The target is SixA, a putative phosphohistidine phosphatase from Kangiellaceae: MGSKKLYIFRHGKSDWKTKYTTDYERPLADRGIEAAKNIGAHLSKIGQIPDYIVSSSAKRCSDTVNLAVVSGGWDSSIKTTRSLYLAGVEETIEVIQTLQVDAKRLMLVTHEPLCSSLVSELCMGANVKFPTASIARLDFKIKDWSEIDSDKGQLAWLLTPKSVFGK

The starting binder is a 72-residue minibinder: QDELLYEILEEFFDEEDFEALIAMAKRAAKLKELSPRVRRFFKQVASYGAKNGVSAEEFKAYVRYLLRKNGL

Predicted complex (target, then binder):
């Protein structure tokens, strides 16, 4: 019986006031930058550094993961992909299933509503509010990520900036 | 399309600053990744915010009403 952990990380708060040309390029707000750094450092403190990260390549996601990695000193392997930009649940499960990595701790950095929808799909309909810069850990009794499927996960925890830093 | 709308709405309803809410609506009204119907919705939201001196909570209540009225 295998043991795999999936971390779902919603990007930090984005900035709606700075001029940009597309939604893909929408940057993080100052509060989002600080939250990404703080969550990154926190995961290191509690021994929850992922082995492998797949991030949406949208600026708000890629900046979130880079800030967390630097702040937390994570030694994770990182892949960015446009295929997670505004992806649905089925598309995302397929990305995980075809990833072909031997990672015990896999992290996705992505967008809402996908974050909460993945939790619901994988964890027997669990309904969670998923604020920006929050991370959920889902636990699976699987040997290979190709085995991930609906209802095979258990929600272990959800960390929010408010619950960790009071903000 | 629908995913972007729902992401924007999540951020909108978590926002507590009235001026930020207006800024979000104005920007969303111009996002070509959104359908014309959704862009028109955000244009209505921005116009309401620009014309009315209401609290952020009253503004959000109006937006929830508009969502229902527009079948969103």
């Amino acid at each position: 019986m295998g043991s795999k952990k999936l971390y779902i990380f919603r990007h930090g708060k984005s900035d709606w006031k700075t001029k940009y040309t597309t939604d893909y390029e929408r940057p993080l707000a100052d509060r989002g930058i600080e939250a990404a750094k703080n969550i990154g450092a926190h995961l290191s403190k509690i021994g929850q550094i992922p082995d492998y990260i797949v991030s949406s390549s949208a600026k708000r996601c890629s900046d979130t993961v880079n800030l967390a990695v630097v702040s937390g000193g994570w030694d994770s392997s990182i892949k960015t992909t446009r295929s997670l930009y505004l992806a649905g649940v089925e598309e995302t499960i397929e990305v995980i299933q075809t990833l072909q990595v031997d990672a015990k701790r896999l992290m996705l950095v992505t967008h809402e509503p996908l974050c909460s929808s993945l939790v619901s799909e994988l964890c027997m309909g669990a309904n969670v509010k998923f604020p920006t810069a929050s991370i959920a850990r889902l636990d699976f009794k699987i040997k290979d990520w190709s085995e991930i499927d609906s209802d095979k996960g258990q929600l272990a925890w959800l960390l929010t900036p408010k619950s960790v830093f009071g903000k | 399309q629908d995913e972007l709308l729902y992401e924007i709405l999540e951020e909108f309803f978590d926002e507590e600053d009235f001026e930020a809410l207006i800024a979000m609506a104005k920007r969303a009204a111009k996002l070509k990744e959104l359908s014309p119907r959704v862009r028109r919705f955000f244009k209505q939201v921005a116009s309401y915010g620009a014309k009315n001196g209401v609290s952020a909570e009253e503004f959000k209540a109006y937006v929830r009403y508009l969502l229902r009225k527009n079948g969103l």

The site is built mostly from target loops, with charged residues such as Arg26, Arg60 and Glu112 lying among the nonpolar surfaces of Trp16, Leu86 and Pro113. The binder lays its first helix across it, with support from its second helix and nearby loops. All structures and binding effects here come from computation, not measurement. Each mutant is built on the current lead, initially the starting binder, and residues belong to the binder unless assigned to the target.

The first mutant is p.Ala23Glu/p.Arg27Leu/p.Glu33Ile. In helix 2, Ala23 grazes target Trp16 and Lys17, and Arg27 rests on target Trp16 and Tyr20; loop residue Glu33 hydrogen-bonds to the backbone of target Asp23. When these substitutions are applied, contact with the target should weaken. No reliable placement emerges, so the cause is unclear and the starting binder stays.

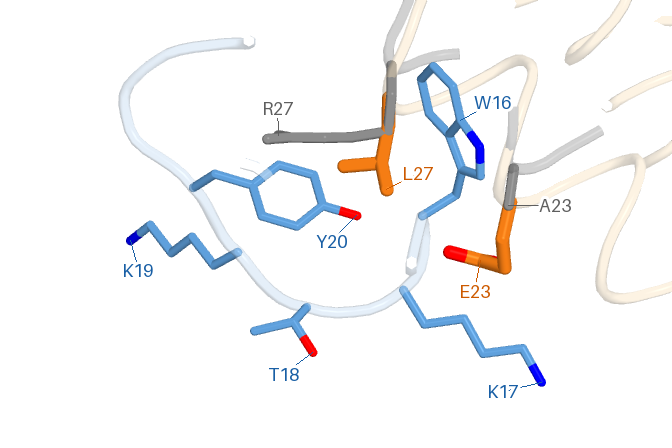
Substitutions p.Ala23Glu/p.Arg27Leu near target Trp16, Lys17 and Tyr20, with old side chains gray, new ones orange and target residues blue. Throughout, dashed lines are the polar contacts of just the one model drawn; some don't hold up in repeat predictions, and the text doesn't count them.

Next, p.Glu3Tyr/p.Glu10Lys alters helix 1, where Glu3 touches target Leu86 and Pro113, and Glu10 lies against the like-charged target Glu112. Once the pair is introduced, the binder becomes a far weaker binder in prediction. Its position on the target is uncertain, and neither substitution can be blamed individually.

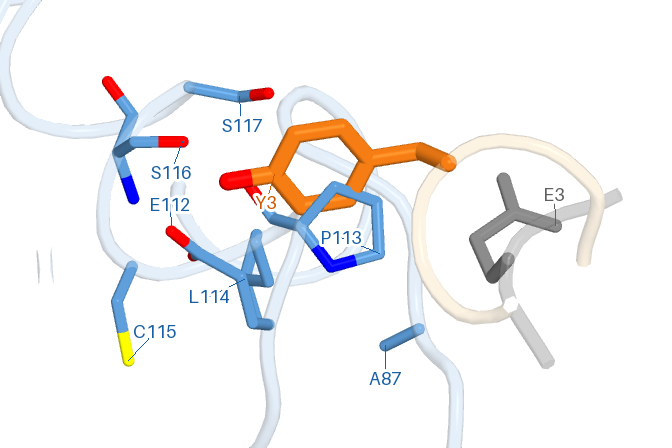
Substitution p.Glu3Tyr, overlaid on the earlier pose, near target Ala87, Glu112 and Pro113.

Mutant p.Asp14Glu lengthens a helix 1 side chain that forms a salt bridge with target Lys129. Relative to the current lead, it makes a better predicted binder. Glu14 pairs with target Arg10 instead, probably because the extra methylene brings that partner within reach. This mutant becomes the lead.

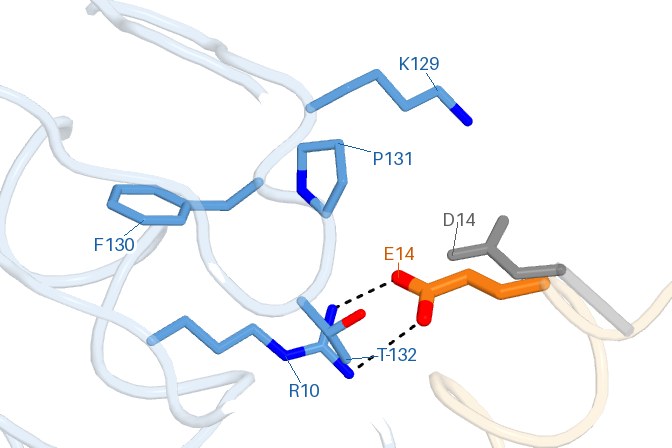
Substitution p.Asp14Glu with target Arg10, Lys129 and Thr132.

With p.Glu10Ser, the acid beside target Glu112 gives way to a small, neutral residue. When it is applied, contact with the target should strengthen. Ser10 still touches target Glu112, so relief of charge repulsion is the likely benefit. The substitution is kept.

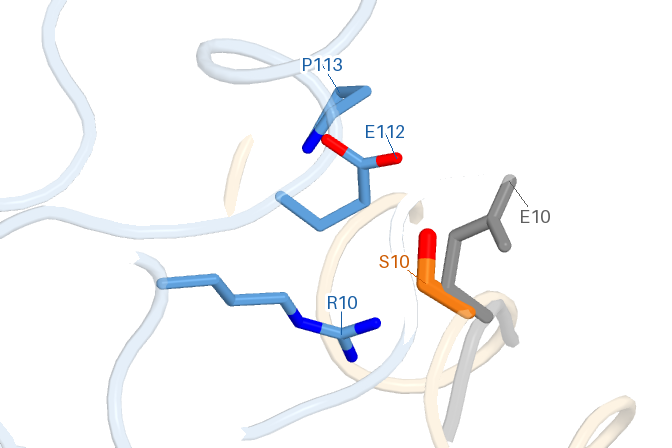
Substitution p.Glu10Ser with target Arg10, Glu112 and Pro113.

In p.Tyr6Gln/p.Ala20Glu/p.Leu31Thr, Tyr6 starts against target Pro113, Ala20 in helix 2 has no steady partner, and loop residue Leu31 leans on target Asp23. Once these are introduced, the binder is expected to bind more tightly. Gln6 keeps the proline contact, Glu20 forms a salt bridge with target Lys17, and Thr31 only brushes the aspartate. Elsewhere, Glu7 pairs with target Arg26 and Ser10 hydrogen-bonds to target Arg10. The new polar links may explain the gain, but the credit belongs to the trio, which is carried forward.

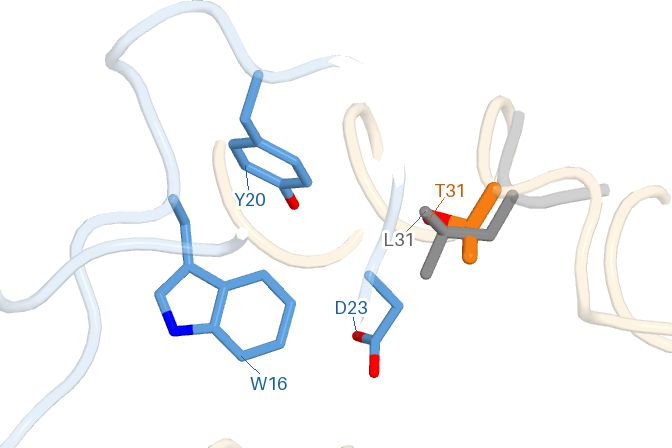
Substitution p.Leu31Thr with target Trp16, Tyr20 and Asp23.

Mutant p.Glu14Leu replaces a glutamate that now engages target Arg10, Pro131 and the backbone of Thr132. Compared with the current lead, it makes a poorer predicted binder. Leu14 keeps only the proline contact, suggesting that nonpolar packing cannot repay the lost salt bridge and hydrogen bond. Glu14 stays.

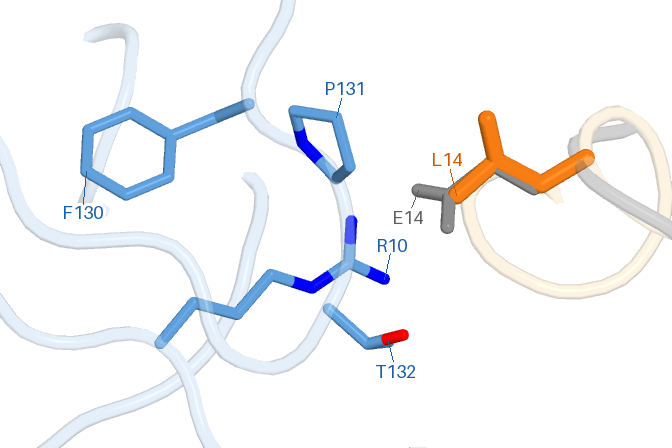
Substitution p.Glu14Leu with target Arg10, Pro131 and Thr132.

The mutant p.Glu7Arg/p.Glu11Phe/p.Glu33Val replaces three acids. Glu7 bonds to target His11, His111, Arg26 and Arg60; Glu11 to target Ser14, Trp16 and Arg26; and Glu33 to the backbone of target Asp23. When all three are applied, contact should weaken sharply. The model finds no convincing arrangement. Stripping acids from a basic pocket and adding an arginine is a plausible cause, though the effects cannot be separated.

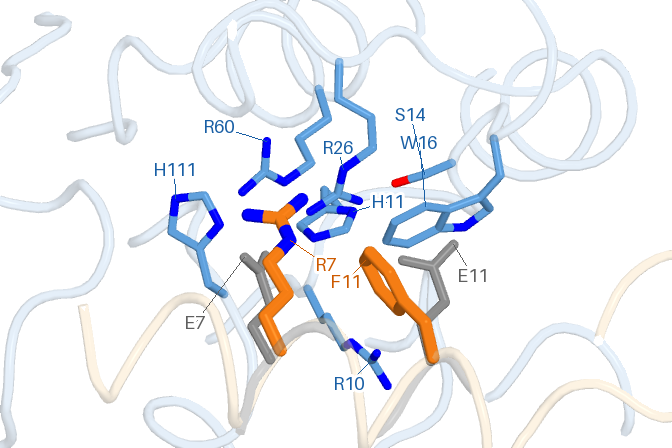
Substitutions p.Glu7Arg/p.Glu11Phe, overlaid on the earlier pose, near target His11, Trp16, Arg26 and Arg60.

In p.Glu3Tyr/p.Met24Ile, Glu3 by now only skims target Leu86 and Pro113, while Met24 in helix 2 sits on target Trp16. Once both are introduced, the binder becomes a tighter binder in the model and takes over as lead. Tyr3 spreads across target Leu86, Ala87, Gly88 and Pro113, and Ile24 retains the tryptophan contact. Covering that nonpolar patch may help, although neither substitution is tested alone. Tyr3 is tolerated here, so the earlier setback may reflect Lys10 or the different background.

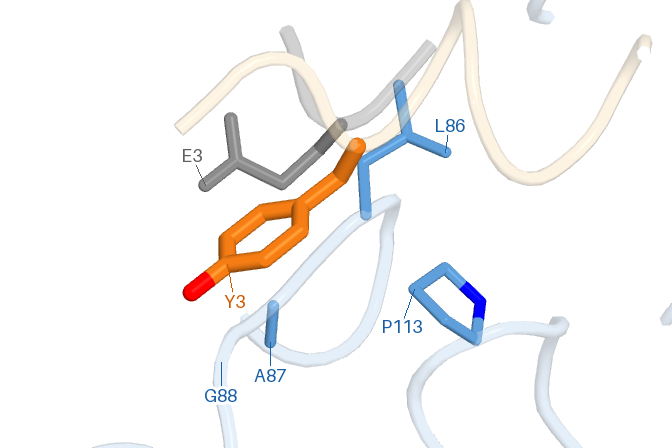
Substitution p.Glu3Tyr with target Leu86, Ala87, Gly88 and Pro113.

Mutant p.Tyr3Leu puts a smaller, aliphatic side chain on that same patch. Relative to the current lead, it makes a roughly equivalent predicted binder. Leu3 reaches only target Leu86 and Pro113, which suggests that covering these two suffices without an aromatic ring. The lead keeps Tyr3.

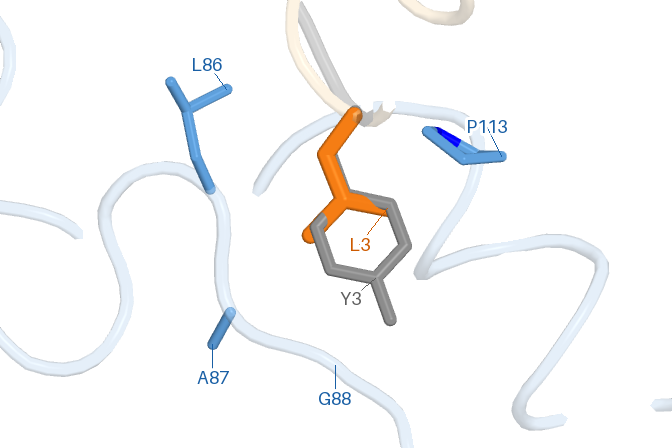
Substitution p.Tyr3Leu with target Leu86, Ala87, Gly88 and Pro113.

With p.Glu14Arg, the residue bonded to target Arg10 and the Thr132 backbone reverses its charge. When it is applied, contact with the target should weaken greatly. Arg14 merely rests on target Pro131. It loses the same bonds as leucine and presumably adds repulsion from target Arg10, which would explain the larger penalty.

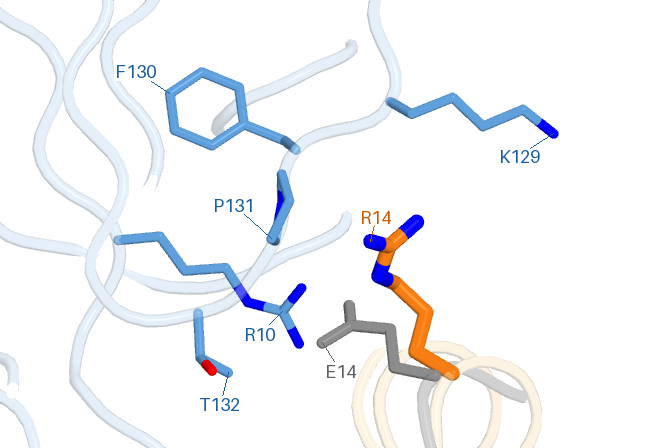
Substitution p.Glu14Arg with target Arg10, Lys129, Pro131 and Thr132.

Mutant p.Arg27Ala trims a side chain that hydrogen-bonds to the backbone of target Trp16, Lys17 and Thr18 and lies against target Trp16 and Tyr20. Once it is introduced, predicted binding is neither much tighter nor much weaker. Ala27 still touches both rings but makes none of those bonds, so they apparently add little, perhaps because water serves that backbone equally well. Arg27 is retained.

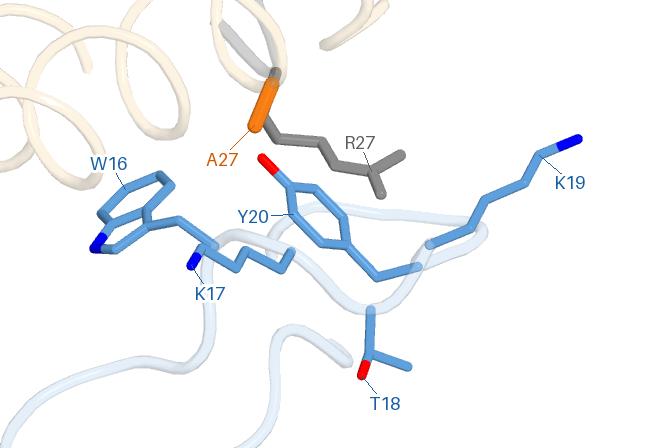
Substitution p.Arg27Ala with target Trp16, Lys17, Thr18 and Tyr20.

In p.Gln6Ile/p.Glu7Leu, the outgoing residues are Gln6, on target Pro113, and Glu7, held among the target's histidines and arginines. Against the current lead, the pair makes a far poorer predicted binder. Ile6 keeps the proline contact, whereas Leu7 touches target Leu86 and His111 without any polar bonds, and Tyr3 loses part of its patch. The missing carboxylate is the likeliest cause, though Ile6 may contribute.

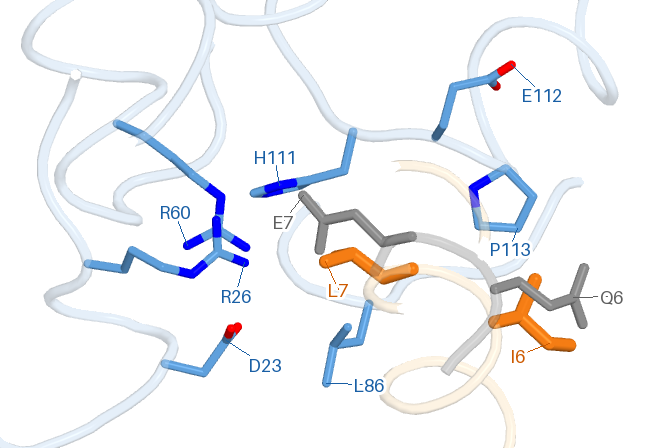
Substitutions p.Gln6Ile/p.Glu7Leu with target Arg26, Arg60, His111 and Pro113.

Mutant p.Gly53Phe changes a loop residue with no lasting target contact. When it is applied, contact with the target should persist essentially unchanged. Phe53 finds no partner either, probably because it lies away from the interface, and it is not adopted.

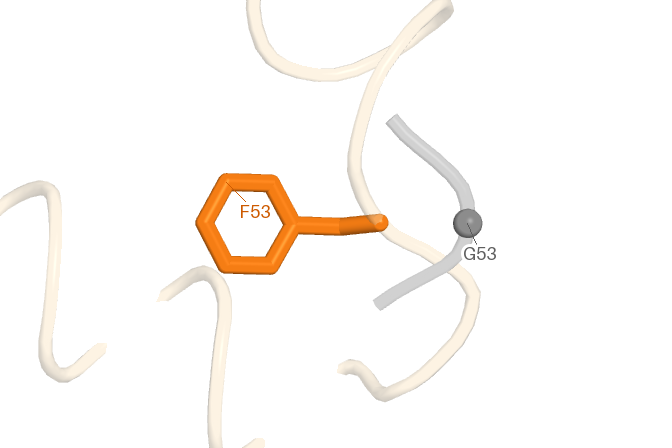
Substitution p.Gly53Phe, with no target residue close enough to draw.

The mutant p.Glu14Asp/p.Arg27His/p.Glu33Arg alters the partners of target Arg10, the Trp16 loop and Asp23, respectively. Once these are introduced, the binder is expected to bind far more weakly. Asp14 scarcely reaches target Arg10, His27 keeps only the tryptophan contact, and Arg33 touches target Leu86 but approaches the like-charged target Arg82. The shorter acid and the new repulsion are both suspects, since position 27 tolerates even alanine.

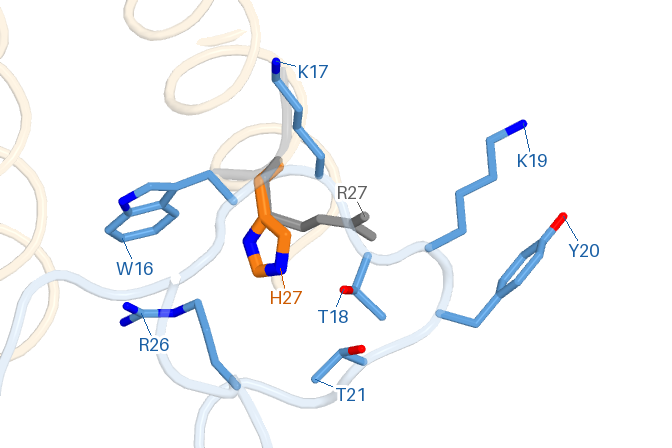
Substitution p.Arg27His with target Trp16, Lys17, Thr18 and Tyr20.

In p.Glu7Leu/p.Glu20Phe/p.Ile24Val, Glu7 starts in its basic pocket, Glu20 pairs with target Lys17, and Ile24 rests on target Trp16. Relative to the current lead, the combination makes a much poorer predicted binder. No dependable binding mode appears. The result again casts suspicion on losing Glu7, without clearing the other two substitutions.

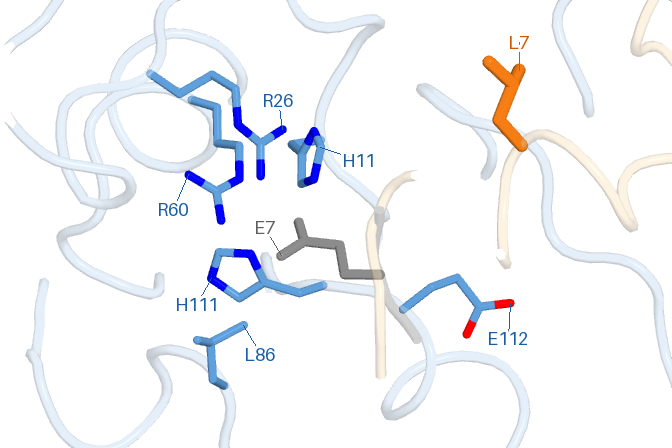
Substitution p.Glu7Leu, overlaid on the earlier pose, near target His11, Arg26, Arg60 and His111.

Mutant p.Leu4Met/p.Glu11Leu/p.Glu15His replaces Leu4, against target Asp23 and Leu86; Glu11, bonded to target Ser14, Trp16 and Arg26; and loop residue Glu15, paired with target Lys13. When it is applied, contact should weaken markedly. Met4 preserves its contacts, but Leu11 touches only target Trp16, and His15 hardly meets the lysine. Losing both acids' polar bonds probably accounts for the decline.

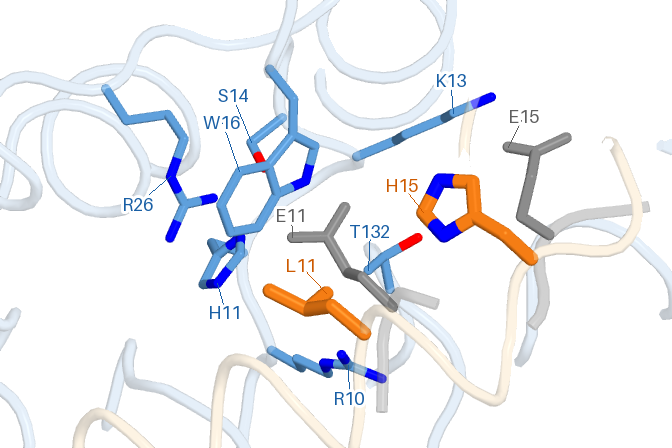
Substitutions p.Glu11Leu/p.Glu15His with target Lys13, Ser14, Trp16 and Arg26.

The best design carries p.Glu3Tyr/p.Tyr6Gln/p.Glu10Ser/p.Asp14Glu/p.Ala20Glu/p.Met24Ile/p.Leu31Thr and is predicted to bind far better than the starting binder, with a confidently modelled interface.

Its sequence is: QDYLLQEILSEFFEEEDFEELIAIAKRAAKTKELSPRVRRFFKQVASYGAKNGVSAEEFKAYVRYLLRKNGL

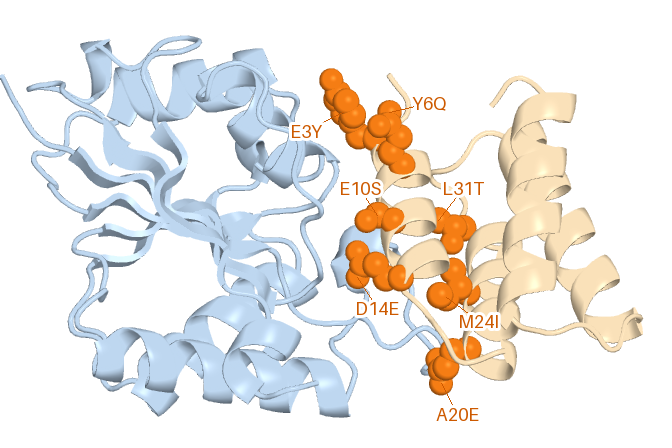
The whole final complex, with the target pale blue, the binder pale orange and side chains that differ from the start as orange spheres.

For this target, the predictions favor a helix that presents glutamates to a basic, hydrogen-bonding surface. Position 14 gives the clearest evidence: it needs a negative charge with enough reach for target Arg10, and aspartate, leucine and arginine all fare worse. Glu7, facing target Arg26, Arg60, His11 and His111, and Glu11, facing target Ser14, Trp16 and Arg26, also appear central, although they are only ever replaced alongside other residues. Position 10 favors a small, neutral serine over an acid beside target Glu112.

Around this core, the models favor tyrosine or leucine at position 3 over target Leu86 and Pro113, with Ile8 and Ile24 on target Trp16. Glu15 and Glu20 pair with target lysines, but their individual worth is untested. Position 27 tolerates alanine and position 53 phenylalanine, with no predicted gain. The changes to avoid are those that trade the central glutamates for nonpolar or positive side chains, or that place like charges together.